The target was L-cysteine desulfidase from Mucilaginibacter.

Target sequence: MTLEDFVNVIDDVDEDMIIFQKDNLSIGAEVALFDGEDNVNGVLIKNGVRYVYLLEVFIAKEFINDYVNSLAVKPGSAEIALRLFQYAINDA

Starting antibody Fv, numbered sequentially along each chain: VH: QVQLQESGPGLVAPSQSLSITCTVSGFSLSLHHVNWVRQPPGKGLEWLGMIWASGKTNYNSALKSRLSISKDNSKSQVFLKMNSLHTDDTARYYCARDNRLIFDYWGQGTTVTVSS VL: DIVLTQSPASLSASVGETVTITCRASGNIDESLAWYQQKQGKSPQLLVYYADELADGVPSRFSGSGSGTQYSLKINSLQPDDFGSYYCQHLSTRPTFGGGTKLEIK

Modelled complex:
């Protein structure tokens, strides 16, 4: 599942989940969701696979809502995913 | 520019309550987490707690019974309250912005002295 | 919660020397570790995150390494501006700090 795939299903995802990406942060990297209720590390290694913290689902939903509502025409999921990723890595 | 600034009472008597305000600019509290950290004179850093963008809170387990963190997104303010103060609570208190669990921007801190 | 043990607690070194500071975690933290520098009277400043990634603007003479429970910060060719206190931090939703290492000029 890519970040674009996640954007297409985000409304059904629990807000308490956290978006991680496999190996390194990149627009095309595989996305994994982990529960945010317990102590959660910034980097997780599970079964020899490295995952890096990208963004909380709550923030992703808020950002996408704000972004889409700012536009006259709804962008495609690839465009939304790119803007979400850029926000997650460049939030200053 | 991202900025955080703490404002607190300076001097507080033991057994009273401490209230500190963190005023932020350059980012939205609805999209970022804020952490509180303290540093007693000549000692190390101690995490106190955080407030998530959602409004949920996590606390240092040793201090949990005395701490409360809240915020007002429309005023760009985060609030720290600590009850039942001891002289050991004398410290510089910082707020810091969280970006992917990394504290990338810190306030300058405000010193609170607990003394009778 | 993870307990971080830094060593040494204090260190004296000369300009131009290379020093290493260590941070041991009470359990595996999967490279979820940051290093901060704090100069006297100032707020902490980020140096390294995810064990080995340099923050923007940090000189390449700083480097982080480690995995599992053992982590290190190395400073090559010490400069006068490098003296101060150093803290490791567990990067998590319940973060903790190491006890600190004070680096003083010899």
């Amino acid at each position: 599942m890519t970040l674009e795939d996640f954007v297409n299903v985000i409304d059904d995802v629990d807000e308490d989940m956290i978006i991680f990406q496999k190996d390194n942060l990149s627009i095309g990297a595989e996305v994994a969701l982990f529960d945010g209720e317990d102590n959660v590390n910034g980097v997780l290694i599970k079964n020899g696979v490295r995952y890096v913290y990208l963004l909380e689902v709550f923030i992703a939903k808020e950002f996408i809502n704000d972004y889409v509502n700012s536009l006259a025409v709804k962008p495609g999921s690839a465009e939304i995913a790119l803007r979400l990723f850029q926000y997650a890595i460049n939030d200053a | 520019q991202v900025q955080l600034q703490e404002s607190g009472p300076g001097l507080v008597a033991p057994s009273q309550s401490l209230s500190i305000t963190c005023t932020v600019s350059g980012f939205s509290l609805s999209l970022h987490h804020v952490n509180w950290v303290r540093q007693p004179p000549g000692k190390g850093l101690e995490w106190l707690g955080m407030i998530w963008a959602s409004g949920k809170t996590n606390y240092n387990s040793a201090l949990k019974s005395r701490l409360s963190i809240s915020k007002d997104n429309s005023k760009s303010q985060v609030f720290l309250k600590m009850n039942s103060l001891h002289t050991d609570d004398t410290a510089r208190y910082y707020c810091a912005r969280d970006n992917r669990l990394i504290f990338d921007y810190w306030g300058q801190g405000t010193t609170v002295t607990v003394s009778s | 919660d993870i307990v971080l043990t830094q060593s040494p607690a204090s260190l004296s070194a000369s300009v131009g020397e290379t020093v290493t500071i260590t941070c041991r975690a009470s359990g595996n933290i999967d490279e979820s570790l940051a290093w901060y520098q704090q100069k006297q009277g100032k707020s902490p400043q980020l140096l390294v995150y995810y064990a080995d990634e340099l923050a923007d603007g940090v000189p390449s003479r700083f480097s982080g390494s480690g995995s599992g429970t053992q982590y290190s910060l190395k400073i090559n060719s010490l400069q006068p501006d490098d003296f101060g206190s150093y803290y490791c931090q567990h990067l998590s939703t319940r973060p903790t700090f190491g006890g600190g290492t004070k680096l003083e000029i010899k």

All structures and binding outcomes here were predicted by computation, not measured.

## Mutant 1: heavy R100Y

Heavy R100Y, in CDR-H3, ranked lower than the starting design. The arginine had rested against target L25, Y53 and L54 and hydrogen-bonded to the backbone of A88. Tyrosine reached target I89 but gave up L54 and the backbone bond, while heavy H32 lost its hydrogen bond to target D91 and heavy R97 its salt bridge. A rigid ring probably suited this spot less than a long, flexible cation.

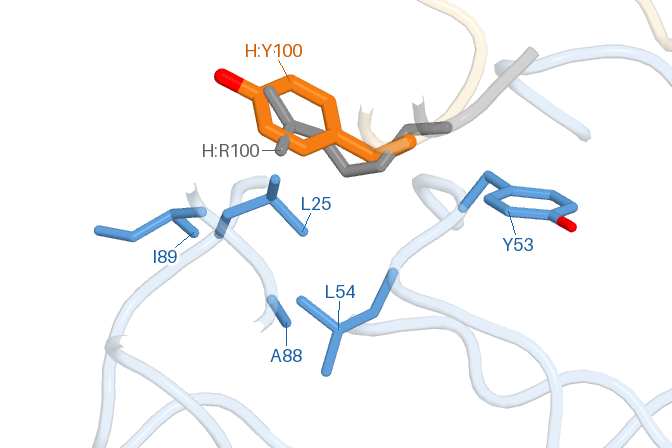
Heavy R100Y, with the old side chain in gray, the new one in orange, and target L25, Y53, L54, A88 and I89 in blue. Here and below, any dashes link polar atoms that lie close in one sampled model; the text counts only contacts that most of the models share.

## Mutant 2: heavy S54V, light D30K/E31Q

Combining heavy S54V with light D30K/E31Q weakened predicted binding. Valine kept the contact with target F58, but in CDR-L1 the hydrogen bond to the target I45 backbone and the salt bridge to target R50 both disappeared. Removing the acidic pair was a plausible cause, though it was not tested separately.

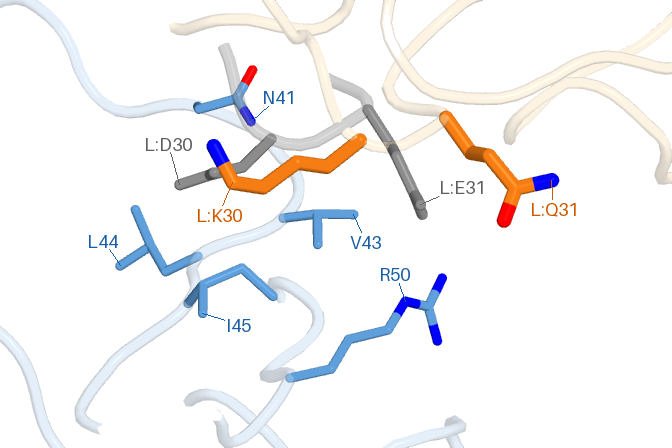
Light D30K/E31Q with target V43, I45 and R50.

## Mutant 3: heavy H33M/L101G

Heavy H33M/L101G left the ranking about where it was. Methionine gave up the histidine's hydrogen bond to target E56 and met target Y53, which heavy position 101 no longer reached as glycine. The binder shifted on the target, and the contacts gained may have offset those lost. Neither replacement was kept.

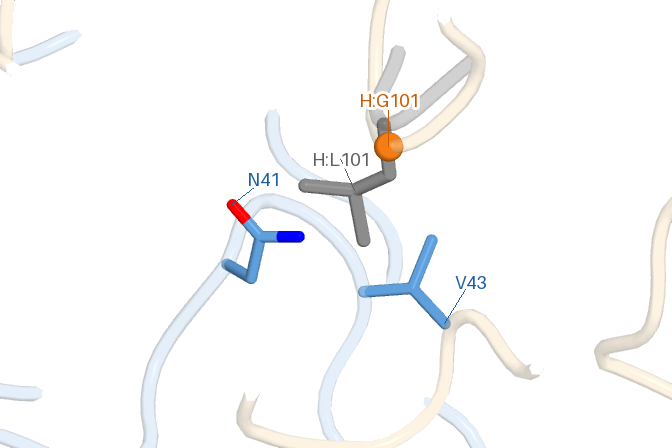
Heavy L101G near target N41 and V43, with the old binder laid onto the new pose.

## Mutant 4: heavy A53W, light I29S/E31Y

With heavy A53W and light I29S/E31Y, predicted binding was weaker. Tryptophan touched target F58 and I59 just as alanine had, and light position 29 stayed peripheral. Light Y31 traded the salt bridge to target R50 for contact with V43 and I45, and light D30 lost its backbone bond to target I45. The added bulk apparently did not repay these polar losses.

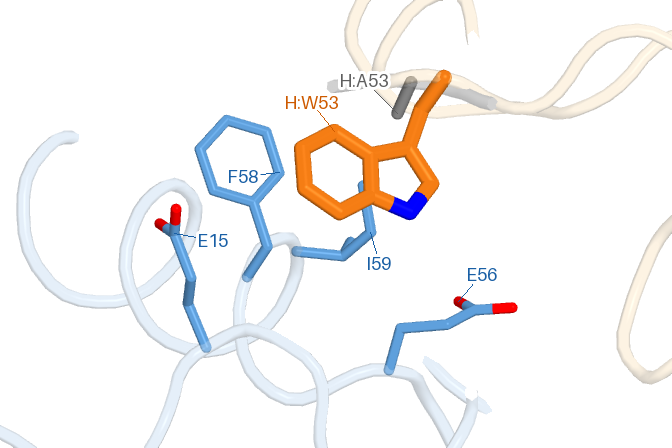
Heavy A53W with target E56, F58 and I59.

## Mutant 5: heavy H33L/A53M

Heavy H33L/A53M ranked far lower, and the complex was too uncertain for its contacts to be read. Leucine could not supply the histidine's hydrogen bond to target E56, and methionine may have crowded target F58 and I59, but both explanations were inferences.

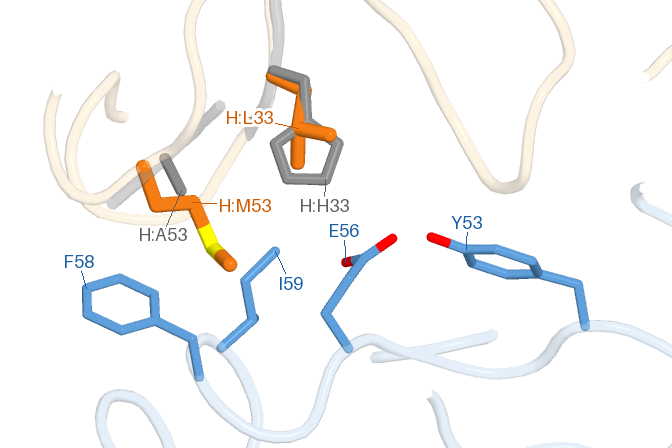
Heavy H33L/A53M laid onto the earlier design's pose, with target Y53, E56, F58 and I59.

## Mutant 6: heavy R97K, light T93L

Predicted binding was essentially unchanged by heavy R97K with light T93L, so neither was kept. Lysine preserved the salt bridge to target D91, suggesting that charge mattered more than arginine's additional backbone bond. In CDR-L3, leucine exchanged hydrogen bonds to the backbone of target D38 and V40 for nonpolar contact with V40.

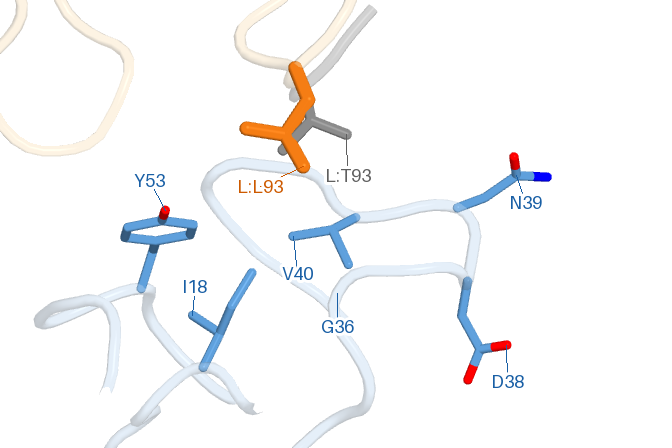
Light T93L with target D38, N39 and V40.

## Mutant 7: heavy R100H, light Y50H/L91E

The mutant carrying heavy R100H and light Y50H/L91E ranked lower. Heavy H100 bonded to the backbone of target L54 instead of A88 and lost L25. Light H50 retained target V43 but not G42 or V52. Light E91 kept its backbone bond to target G42, although its charge may have been unwelcome beside an acidic loop.

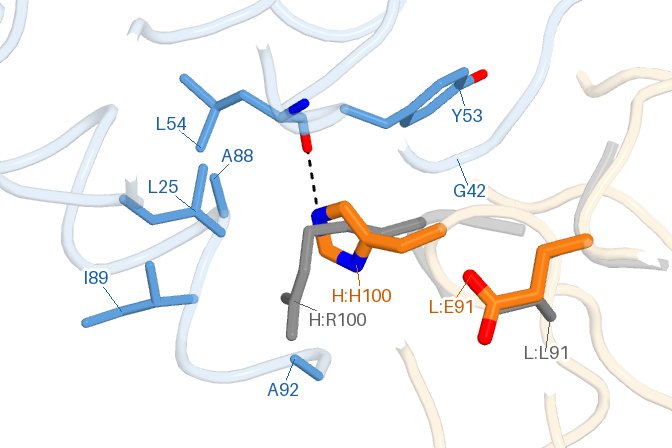
Heavy R100H and light L91E with target L25, G42, Y53, L54 and A88.

## Mutant 8: heavy S54M, light T93L

Heavy S54M with light T93L ranked about level with the best design so far and was not carried forward. Methionine lay against target F58, as serine had. Leucine again met target V40, this time preserving the bond between their backbones. Both positions seemed to tolerate a greasier side chain without profiting from it.

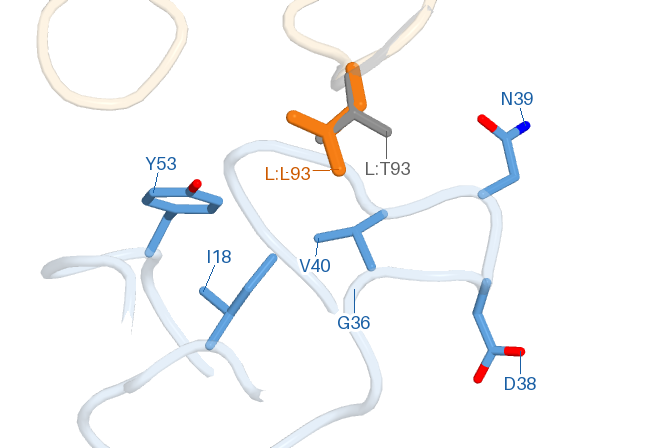
Light T93L beside target I18, N39, V40 and Y53.

## Mutant 9: heavy R100A, light S92Y

Predicted binding became far weaker with heavy R100A and light S92Y. No reliable arrangement of the complex emerged. Alanine was presumably too short to span target L25, Y53 and L54, while tyrosine replaced a small serine that had hydrogen-bonded to target N39. Either could have done the damage.

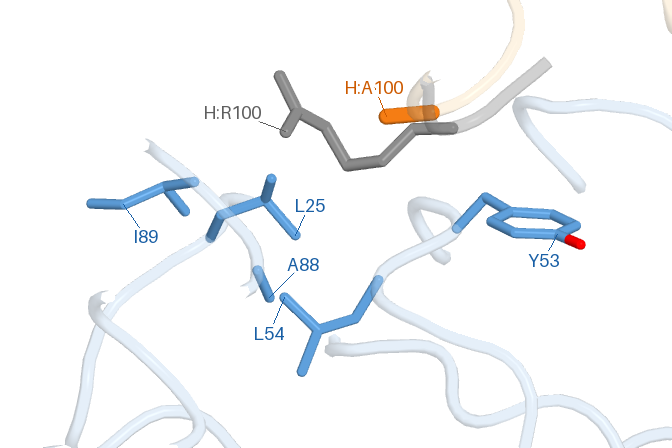
Heavy R100A laid onto the earlier design's pose, with target L25, Y53, L54 and A88.

## Mutant 10: heavy H32L, light Y50M

Heavy H32L plus light Y50M fell far down the ranking, and the binder could not be placed with confidence. Heavy H32 had touched target Y87 and hydrogen-bonded to D91, while light Y50 had covered target G42, V43 and V52. Losing both rings may have loosened separate parts of the interface at once.

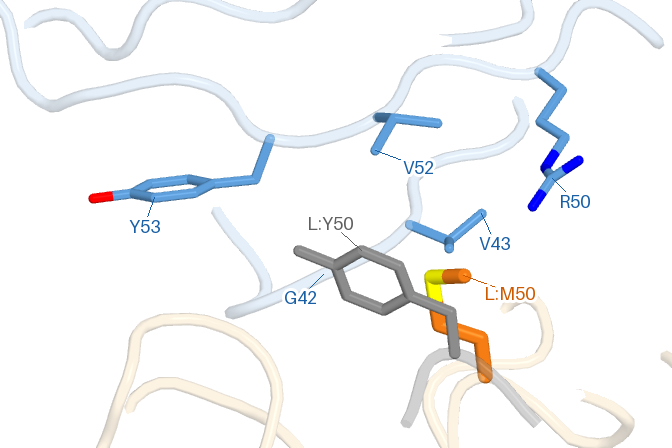
Light Y50M with target G42, V43 and V52.

## Mutant 11: heavy L101D, light L91F

Pairing heavy L101D with light L91F made predicted binding much weaker and left no trustworthy structure. Aspartate put a charge where leucine had met target Y53, probably an expensive place to bury one. Light L91 had bonded to target G42 through its backbone, which a bulkier side chain might have displaced.

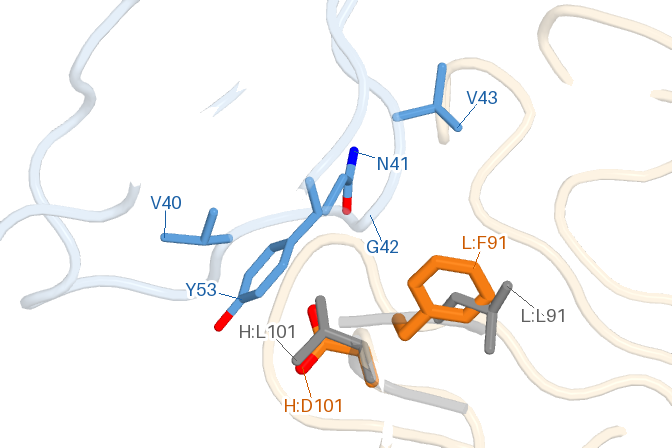
Heavy L101D and light L91F laid onto the earlier design's pose, with target N41, G42 and Y53.

## Mutant 12: light N28Y

On its own, light N28Y ranked far lower. The asparagine in CDR-L1 had only grazed target N41, and the mutant's placement was uncertain, so the contacts did not explain the drop.

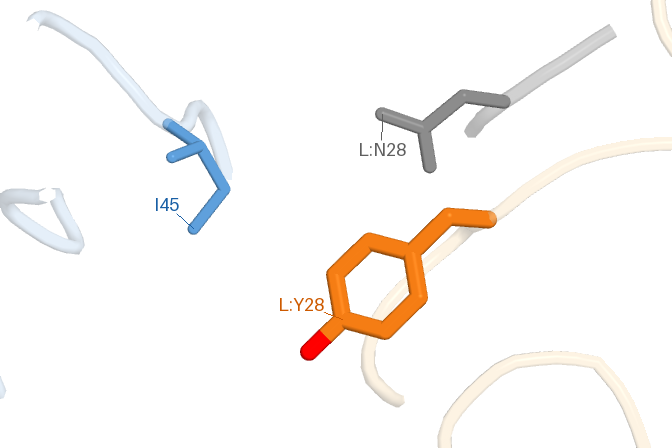
Light N28Y with target I45.

## Mutant 13: heavy L31F

Heavy L31F strengthened predicted binding and became the best design so far. Leucine in CDR-H1 had touched target E62 and Y87. Phenylalanine kept both, extended to F63 and D66, and bonded to Y87 through its backbone. Nearby, target D91 gained a salt bridge from heavy R100 and lost its hydrogen bond from heavy H32. The broader ring probably covered this helical surface more fully.

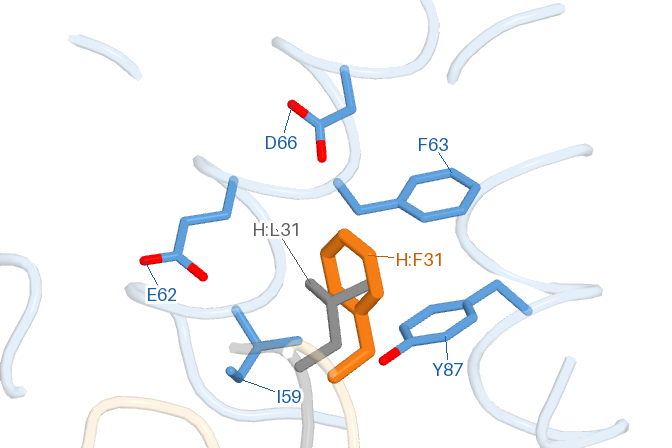
Heavy L31F with target E62, F63, D66 and Y87.

## Mutant 14: heavy S30N, light L91F

Added to the design carrying heavy F31, heavy S30N and light L91F ranked far lower, without a dependable model of the complex. Heavy S30 had merely brushed target I59 and E62. Light L91F had also featured in mutant 11, which cast suspicion on a ring beside target G42, although it was never tested alone.

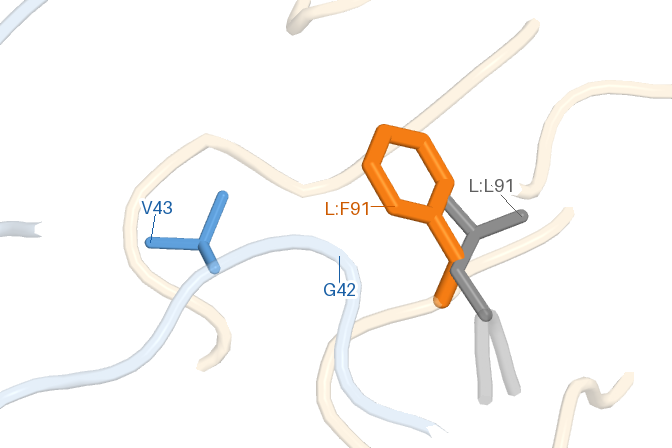
Light L91F with target G42 and V43.

## Mutant 15: heavy W52R/N99H/D104N

Heavy W52R/N99H/D104N ranked higher, and all three replacements were carried forward. Where tryptophan had simply leaned on target E56 and F58, arginine formed a salt bridge with E56 and a hydrogen bond to the G36 backbone. Histidine kept the bond to target D91, added contact with Y87 and A88, and bonded to the A88 backbone.

Heavy D104N turned a like-charge encounter with target D91 into a hydrogen bond, and heavy H32 regained its own bond there. Each replacement plausibly suited this acidic surface, but their contributions could not be separated.

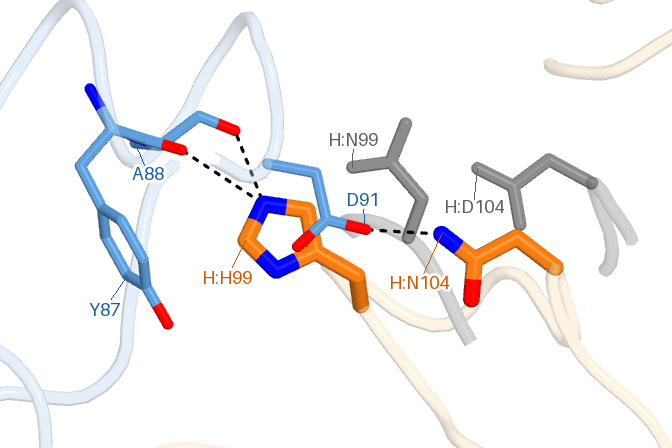
Heavy N99H/D104N with target Y87, A88 and D91.

## Mutant 16: heavy S30T/H33N

Predicted binding was stronger with heavy S30T/H33N, making this the best design so far. Threonine stayed at the fringe of target F58, I59 and E62, like serine before it. Asparagine preserved the hydrogen bond to target E56 with less close contact than histidine. These small differences did not account for the gain.

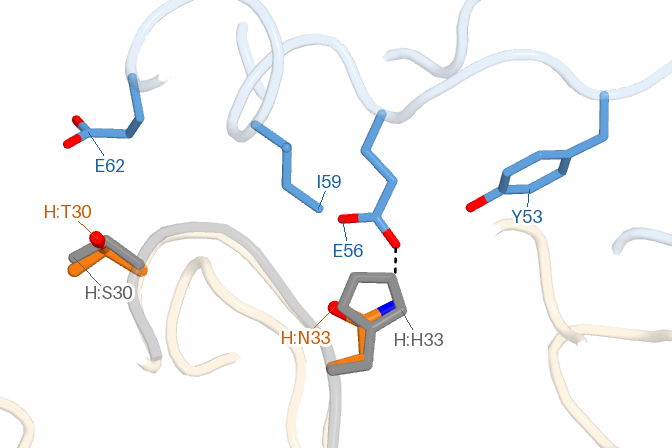
Heavy S30T/H33N with target Y53, E56, I59 and E62.

## Mutant 17: heavy S54A, light S32G/R94I

Heavy S54A with light S32G/R94I made little difference to the ranking and was not kept. Alanine still touched target F58, and isoleucine still touched target N39. Glycine lost the hydrogen bond to the target V43 backbone, perhaps balanced by new bonds from light S92 to target V40 and N41.

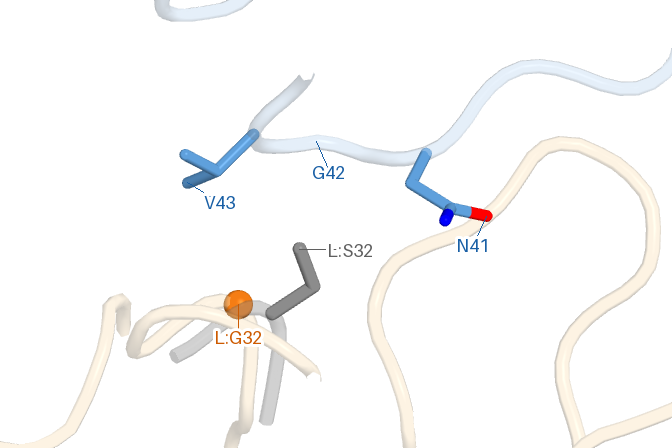
Light S32G with target N41, G42 and V43.

## What the predictions favored

The best design overall was mutant 16, which carried heavy S30T/L31F/H33N/W52R/N99H/D104N and an unchanged light chain. It ranked far higher than the start, and its interface was predicted with confidence.

Final sequences: VH: QVQLQESGPGLVAPSQSLSITCTVSGFSLTFHNVNWVRQPPGKGLEWLGMIRASGKTNYNSALKSRLSISKDNSKSQVFLKMNSLHTDDTARYYCARDHRLIFNYWGQGTTVTVSS VL: DIVLTQSPASLSASVGETVTITCRASGNIDESLAWYQQKQGKSPQLLVYYADELADGVPSRFSGSGSGTQYSLKINSLQPDDFGSYYCQHLSTRPTFGGGTKLEIK

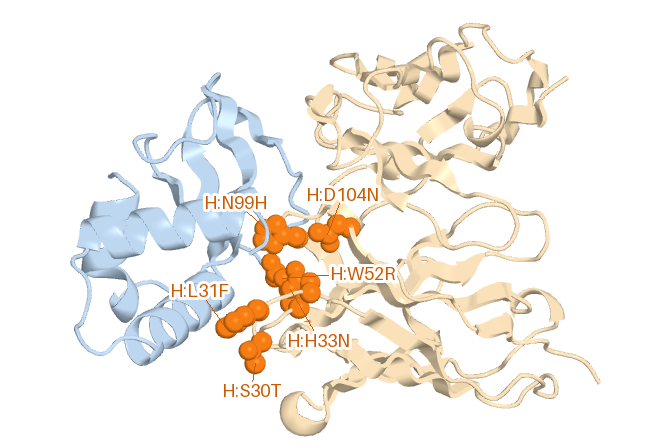
The whole final complex, with the target in pale blue, the binder in pale orange, and side chains that differ from the start as orange spheres.

On the heavy chain, the predictions favored an aromatic ring at position 31 against target E62, F63 and D66, the only gain traced to a single replacement. They also favored cations and hydrogen-bond donors around the target's acids. Heavy H32, R97, H99 and N104 surrounded target D91, heavy N33 and R52 held target E56, and heavy K56 paired with target D16 and E37. Beside target Y53, arginine looked best at heavy 100, since every mutant that replaced it ranked lower.

The light chain gripped the target stretch from N39 to I45, largely through hydrogen bonds from light S32, H90, L91 and T93. The favored design also kept the ring of light Y50 over target G42 and V43, and the acid of light E31 opposite target R50. Heavy 54 and light 93 and 94 accepted nonpolar replacements without benefit.

The predictions argued most directly against tyrosine at light 28 or heavy 100. With less certainty, because the replacements came in combinations, they also disfavored phenylalanine at light 91, acids at heavy 101, heavy 104 or light 91, leucine at heavy 32 or 33, and giving up light E31 or Y50.